Side-chain substitutions in a minibinder against bacterial thioredoxin

The starting design is a helical minibinder of 80 residues that rests its second and third helices, and the loop between them, against bacterial thioredoxin. All structures and outcomes here are computed, not measured: each complex is predicted and then judged at its binding interface.

Target sequence: MISEIKDTNFAEIIKSSSEPVVVDFWASWCGPCKMLAPVIDEISGEIGDKAKFFKLNVDENPVTSTQYKIASIPTVMVLKNGEVVDTLVGFRPKDAIKSVIEKHI

Starting binder sequence: SMSEEEAFRRFRRIFLRELGGVPAPEEAIREGFREMMRLFERSAEMAKEKGIPEREFMLSVIMHVARGEAHEYLARKRAQ

Structure prediction before any mutation:
């Protein structure tokens, strides 16, 4: 199960991570977000320690959601060395997401 | 900055759009708006520290929370 990241610890987690960080932006009311969750879980297991995986609830974490201009969910964002290096808006199949993440490993 | 009246008009518009024609009493919309304002106020200092303009932050909070509150209302109505 992917760990939650929140407004209160987002900056520190991003700063302290030497590997790429993948953030799944979601909300409980979002059907496509629910379909994407097990896909992200599967990718995280396959990639292992090469990247860190988190999920962020946009209804509960408005500061981070605004900071990164999240207007649609689901959104999968890849950060490396504190900077956004890729963003996938909308539902995507596993291979598409995994390929994007692997570009930054 | 955005007045409370403008914020409510924007919230109400998105809330009702998400309901897709399902009726909701004005009281339910007002309650959702109050929840949004509590979240906004609780988060405003951190948003300011991050350099987010207040109007931009309010617009973002309205967008996310109006949708969330609308879907919560629909879920409660279905459960009845």
């Amino acid at each position: 199960m992917i760990s939650e990241i929140k407004d209160t610890n987002f900056a520190e987690i991003i700063k302290s991570s030497s590997e790429p960080v993948v953030v799944d932006f979601w909300a409980s009311w979002c059907g496509p977000c629910k379909m994407l969750a097990p896909v992200i879980d599967e990718i995280s297991g396959e990639i292992g320690d090469k990247a860190k995986f988190f999920k962020l609830n946009v209804d509960e974490n408005p500061v981070t959601s605004t900071q990164y201009k999240i207007a649609s969910i689901p959104t999968v964002m890849v950060l490396k060395n504190g900077e956004v290096v890729d963003t996938l808006v909308g539902f995507r199949p596993k291979d598409a997401i995994k390929s994007v993440i692997e570009k930054h490993i | 900055s955005m007045s409370e009246e403008e914020a409510f008009r924007r919230f109400r518009r998105i809330f009702l759009r998400e309901l897709g024609g399902v009726p909701a009493p004005e009281e339910a919309i007002r309650e959702g708006f109050r929840e949004m304002m509590r979240l906004f106020e609780r988060s405003a200092e951190m948003a300011k520290e991050k350099g987010i303009p207040e109007r931009e932050f309010m617009l973002s909070v309205i967008m996310h929370v109006a949708r969330g509150e609308a879907h919560e209302y629909l879920a409660r109505k279905r459960a009845q």

The binder's L39, M46, I52, F57 and V61 gather around a target helix bearing P62, V63, T66 and Q67, with M46 also reaching target D7 and T8. Binder S60 hydrogen-bonds to target T66, and binder E56 forms a salt bridge with target K69. Farther along helix 3, H64 lies against target V58 and hydrogen-bonds to the backbone of target I70, M63 meets target A71, and R67 and H71 rest on target W29. Each variant is compared with the baseline, the best design up to that point.

The first variant combines F57->M and R67->E in helix 3, and it scores below the starting design. Methionine keeps the ring's contacts with target P62, V63 and T66, glutamate still lies against target W29, and binder K50 settles onto target V63. Losing a rigid aromatic ring or a positive charge beside tryptophan could be costly, but the two effects cannot be separated.

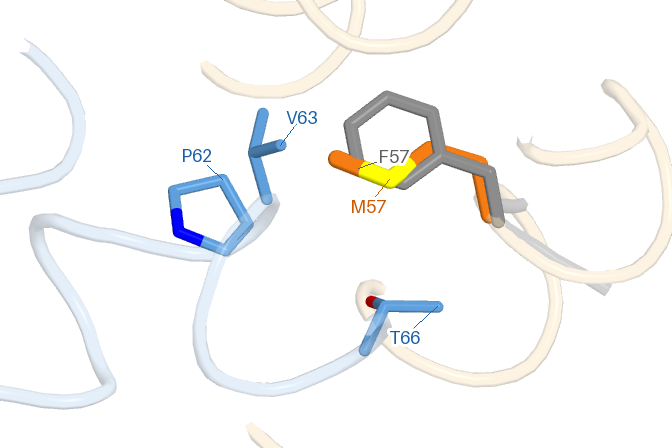
F57->M beside target P62, V63 and T66, with the old side chain in gray, the new one in orange and target residues in blue. Throughout, dashed lines are the polar contacts of just the one model drawn; the description keeps to bonds found in a majority of the models.

With L39->F and A47->L in helix 2, predicted affinity falls sharply. In the baseline, L39 sits on target P62 and A47 just grazes target V63, whereas the variant cannot be placed on the target with confidence. Two larger side chains may crowd this face of the helix, though either could be responsible.

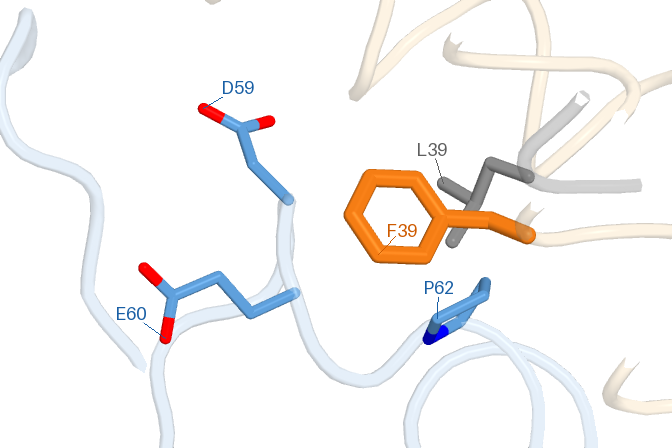
L39->F with target D59, E60 and P62.

K50->W, also in helix 2, comes out behind in the prediction. The lysine only brushes target A11, V63 and Q67, while tryptophan presses against all three. The contacts do not explain the loss, and they show that touching more of the target need not improve a design.

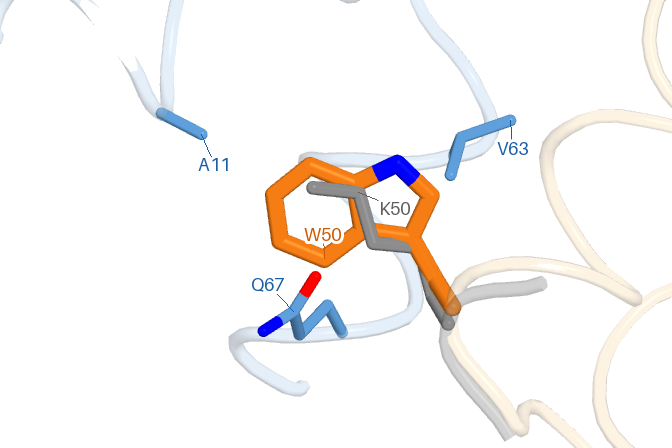
K50->W near target A11, V63 and Q67.

G68->K in helix 3 scores far above the baseline and is carried forward. Glycine, with no side chain, hardly reaches target W29 and D59, but lysine lies against both. Its hydrocarbon stem probably suits the tryptophan ring, while its positive tip may complement the aspartate, although no salt bridge is modelled.

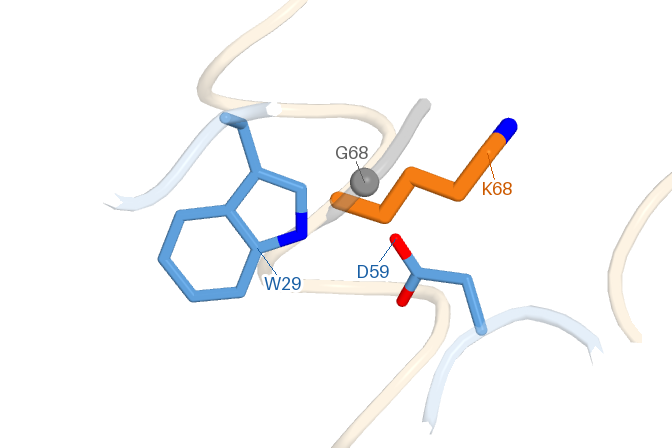
G68->K beside target W29 and D59.

On this new baseline, K50->I leaves predicted affinity about the same. Isoleucine replaces lysine's glancing contacts with closer packing on target V63 and Q67. As with tryptophan, extra hydrophobic contact here brings no evident benefit, so the binder keeps K50.

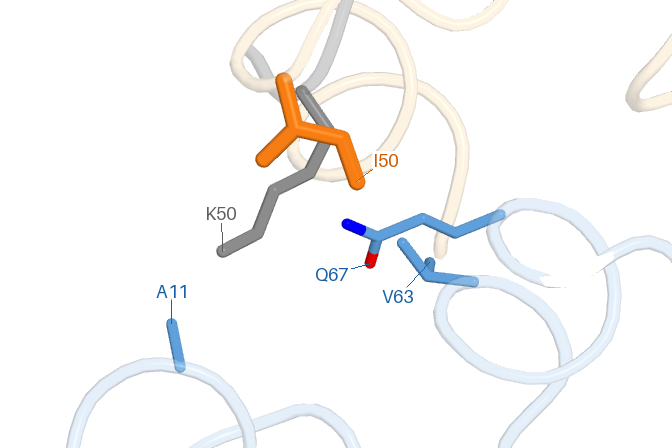
K50->I with target A11, V63 and Q67.

Predicted affinity falls with the conservative substitution K68->R. Arginine touches target W29 and D59 just as lysine does, and it carries the same charge. Charge alone therefore seems insufficient, and the broad, flat end of arginine may fit less comfortably than lysine's small amino group.

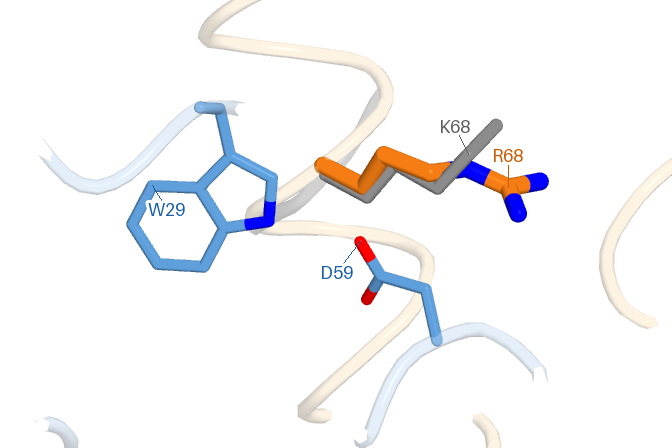
K68->R next to target W29 and D59.

The variant pairing M63->I with H64->N in helix 3 scores below the baseline. Isoleucine loses methionine's contact with target A71 and finds no lasting replacement. Asparagine gives up histidine's packing on target V58 and its hydrogen bond to the target I70 backbone, and only skims target W29, V58, D59 and S65. Both shorter side chains appear to lack reach, but their shares of the loss are unknown.

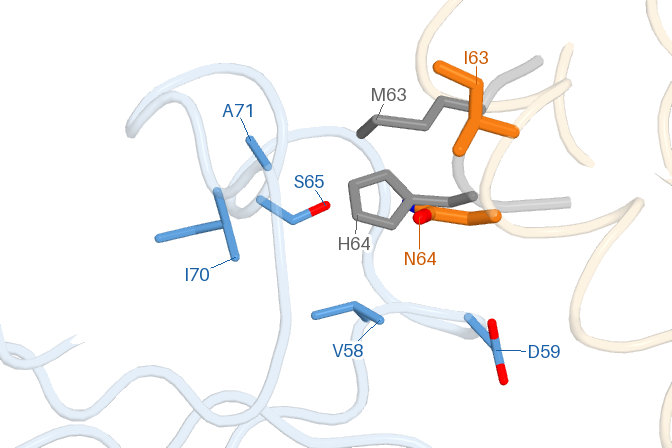
H64->N and M63->I with target V58, D59, S65, I70 and A71.

H64->I on its own comes out ahead in the prediction and joins K68 in the baseline. Isoleucine trades histidine's contacts with target V58 and I70 for packing against target P62, and binder M63 slips off target A71. A branched hydrocarbon against the proline ring apparently outweighs these losses. A hydrogen bond can be worth little overall when its partners must first shed water to form it.

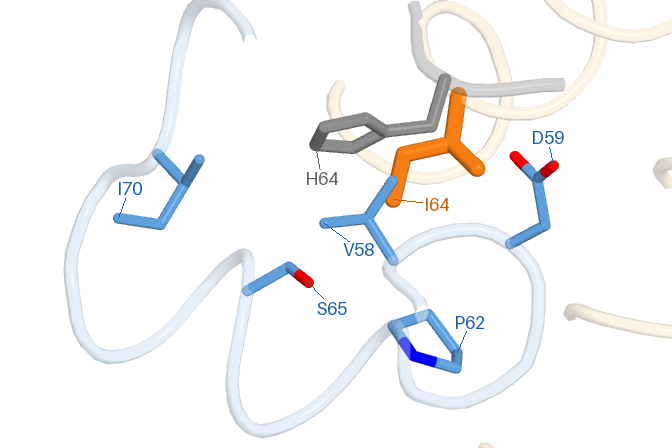
H64->I among target V58, D59, P62, S65 and I70.

Changing the same position again, I64->T lowers predicted affinity. Threonine touches target D59 instead of target P62. It is branched like isoleucine but smaller and polar, which supports the idea that nonpolar contact with the proline is what matters here.

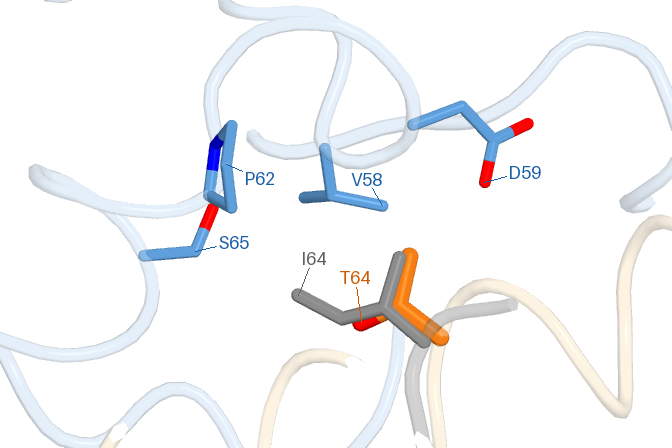
I64->T with target V58, D59, P62 and S65.

K68->L comes out far behind in the prediction. Leucine still meets target W29 and D59, so the partners are unchanged while the chemistry differs. A likely reason is that leucine covers part of an acidic side chain without offering any positive charge in return.

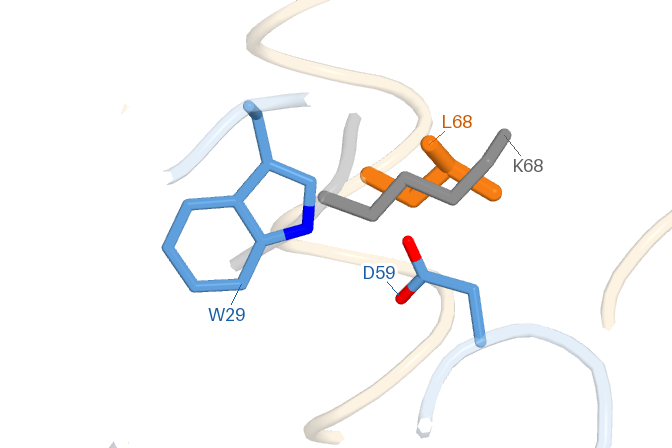
K68->L beside target W29 and D59.

I52->N, in the loop between helices 2 and 3, scores far below the baseline. Isoleucine nestles against target T66 and Q67, but with asparagine the prediction finds no reliable binding arrangement, so there are no new contacts to interpret. The loop's hydrophobic side chain may anchor this end of the interface, help hold the two helices in position, or both.

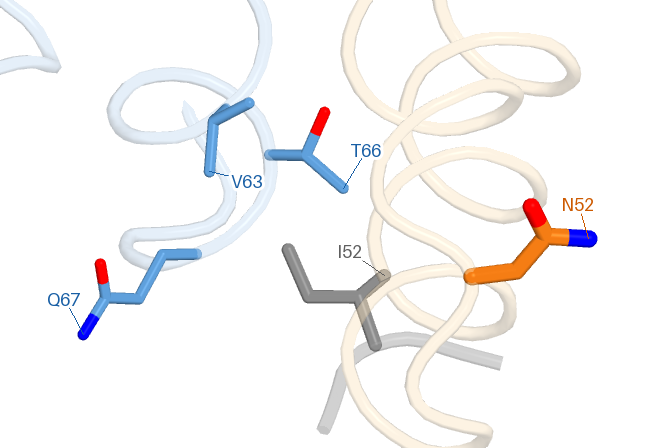
I52->N, with the variant laid onto the baseline's pose, near target V63, T66 and Q67.

Predicted affinity drops when M46->L in helix 2 is combined with K68->R. Leucine retains target D7 and V63 but loses T8, while arginine retains target D59 but loses W29. Since K68->R was already unfavorable alone on an earlier baseline, this variant cannot establish whether the leucine does any harm.

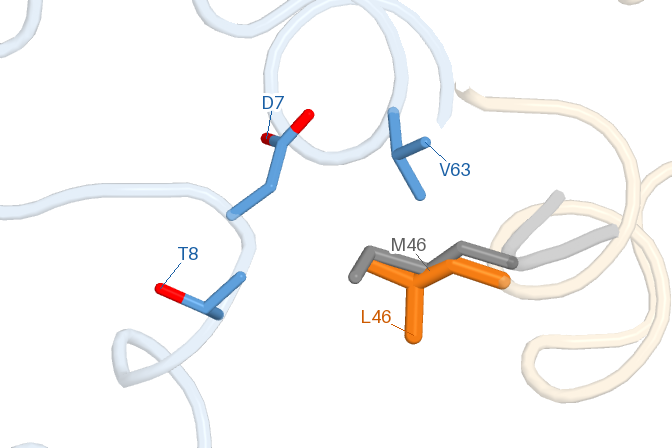
M46->L with target D7, T8 and V63.

Together, L39->V and S43->H in helix 2 score above the baseline, and both are carried forward. The smaller valine draws back from target P62, while histidine, one helical turn along, rests on that proline where serine had only grazed it. Binder K50 also gains contact with target V63, and binder M63 returns to target A71. Valine may make room for the histidine ring, but the gain can only be assigned to the pair.

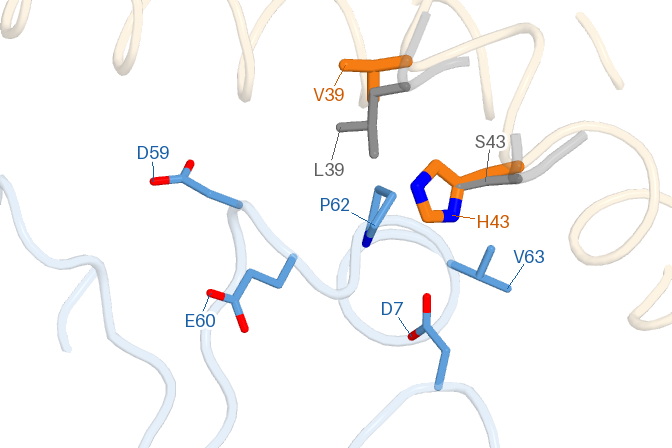
S43->H and L39->V with target D7, D59, E60, P62 and V63.

Against this updated baseline, I64->R falls behind in the prediction. Arginine leaves target P62, lies along target S65 and hydrogen-bonds to the backbones of target S65 and I70. As with histidine at this position, backbone hydrogen bonds seem a poor exchange for compact hydrophobic packing on the proline.

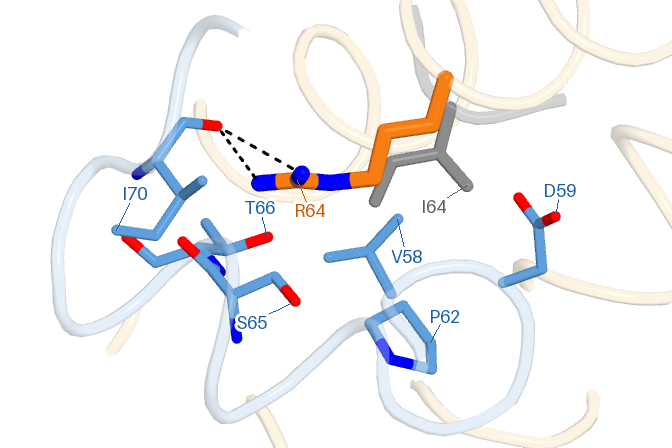
I64->R among target V58, D59, P62, S65, T66 and I70.

K48->R in helix 2 with L59->R in helix 3 scores about level with the baseline and is not adopted. Neither position holds a consistent contact with the target before or after, which fits the neutral result. Binder K50 loses its packing on target V63, again suggesting that this contact matters little.

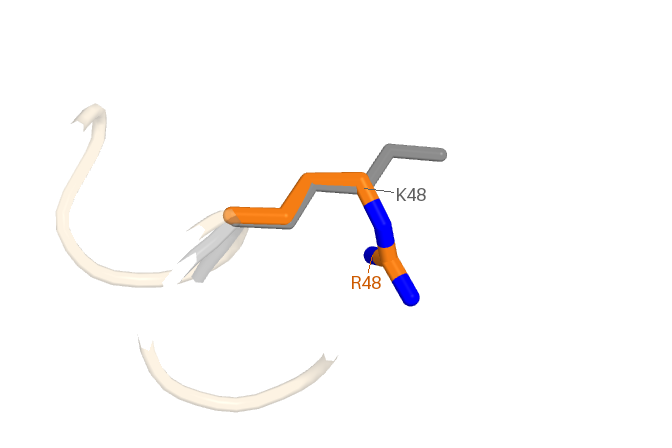
K48->R, with no target residue close enough to be drawn.

With M63->W in helix 3, predicted affinity falls. Tryptophan keeps methionine's contact with target A71 and extends to target S72, so no lost contact accounts for the result. A bulky, rigid ring may adapt to this target loop less well than flexible methionine.

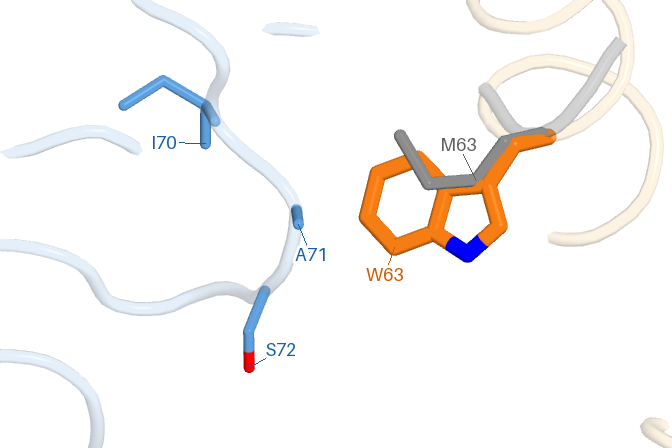
M63->W beside target I70, A71 and S72.

The best design overall carries L39->V, S43->H, H64->I and G68->K. It scores far above the starting design, and its interface is predicted with confidence.

Final binder sequence: SMSEEEAFRRFRRIFLRELGGVPAPEEAIREGFREMMRVFERHAEMAKEKGIPEREFMLSVIMIVARKEAHEYLARKRAQ

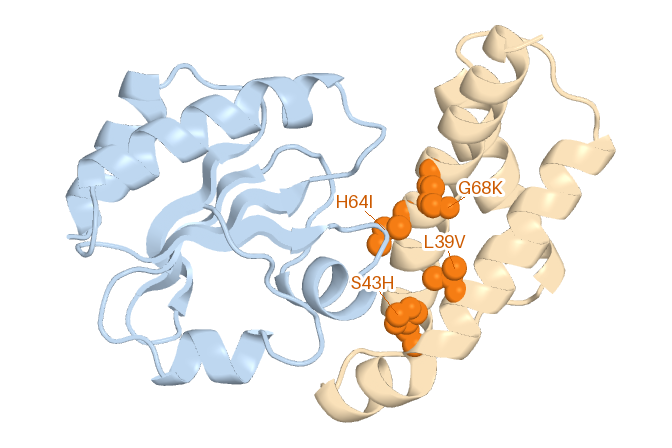
The whole final complex, with the target in pale blue, the binder in pale orange and the side chains that differ from the start as orange spheres.

Against this target, the predictions favor a binder that covers the helix bearing P62, V63 and T66 with well-fitted, mostly nonpolar side chains. Binder F57 and I64 surround target P62, joined by H43 when it is paired with the smaller V39, while binder M46 covers target D7 and V63. At position 64, isoleucine is preferred to histidine, threonine or arginine, and in the loop, hydrophobic I52 is strongly preferred to asparagine. Binder S60 and E56 keep their polar links to target T66 and K69, although no variant tests them.

At target W29 and D59, the predictions favor lysine at binder position 68, which offers both a slender hydrocarbon stem and a positive charge. Arginine serves less well there, and leucine or glycine much less well. Binder R67 and H71 complete the contact with target W29, R67 also hydrogen-bonds to the backbone of target A71, and methionine remains the preferred residue at binder position 63. The changes to avoid are tryptophan at binder positions 50 or 63, enlarging positions 39 and 47 together, and giving up hydrophobic packing at 52 or 64 for a polar side chain.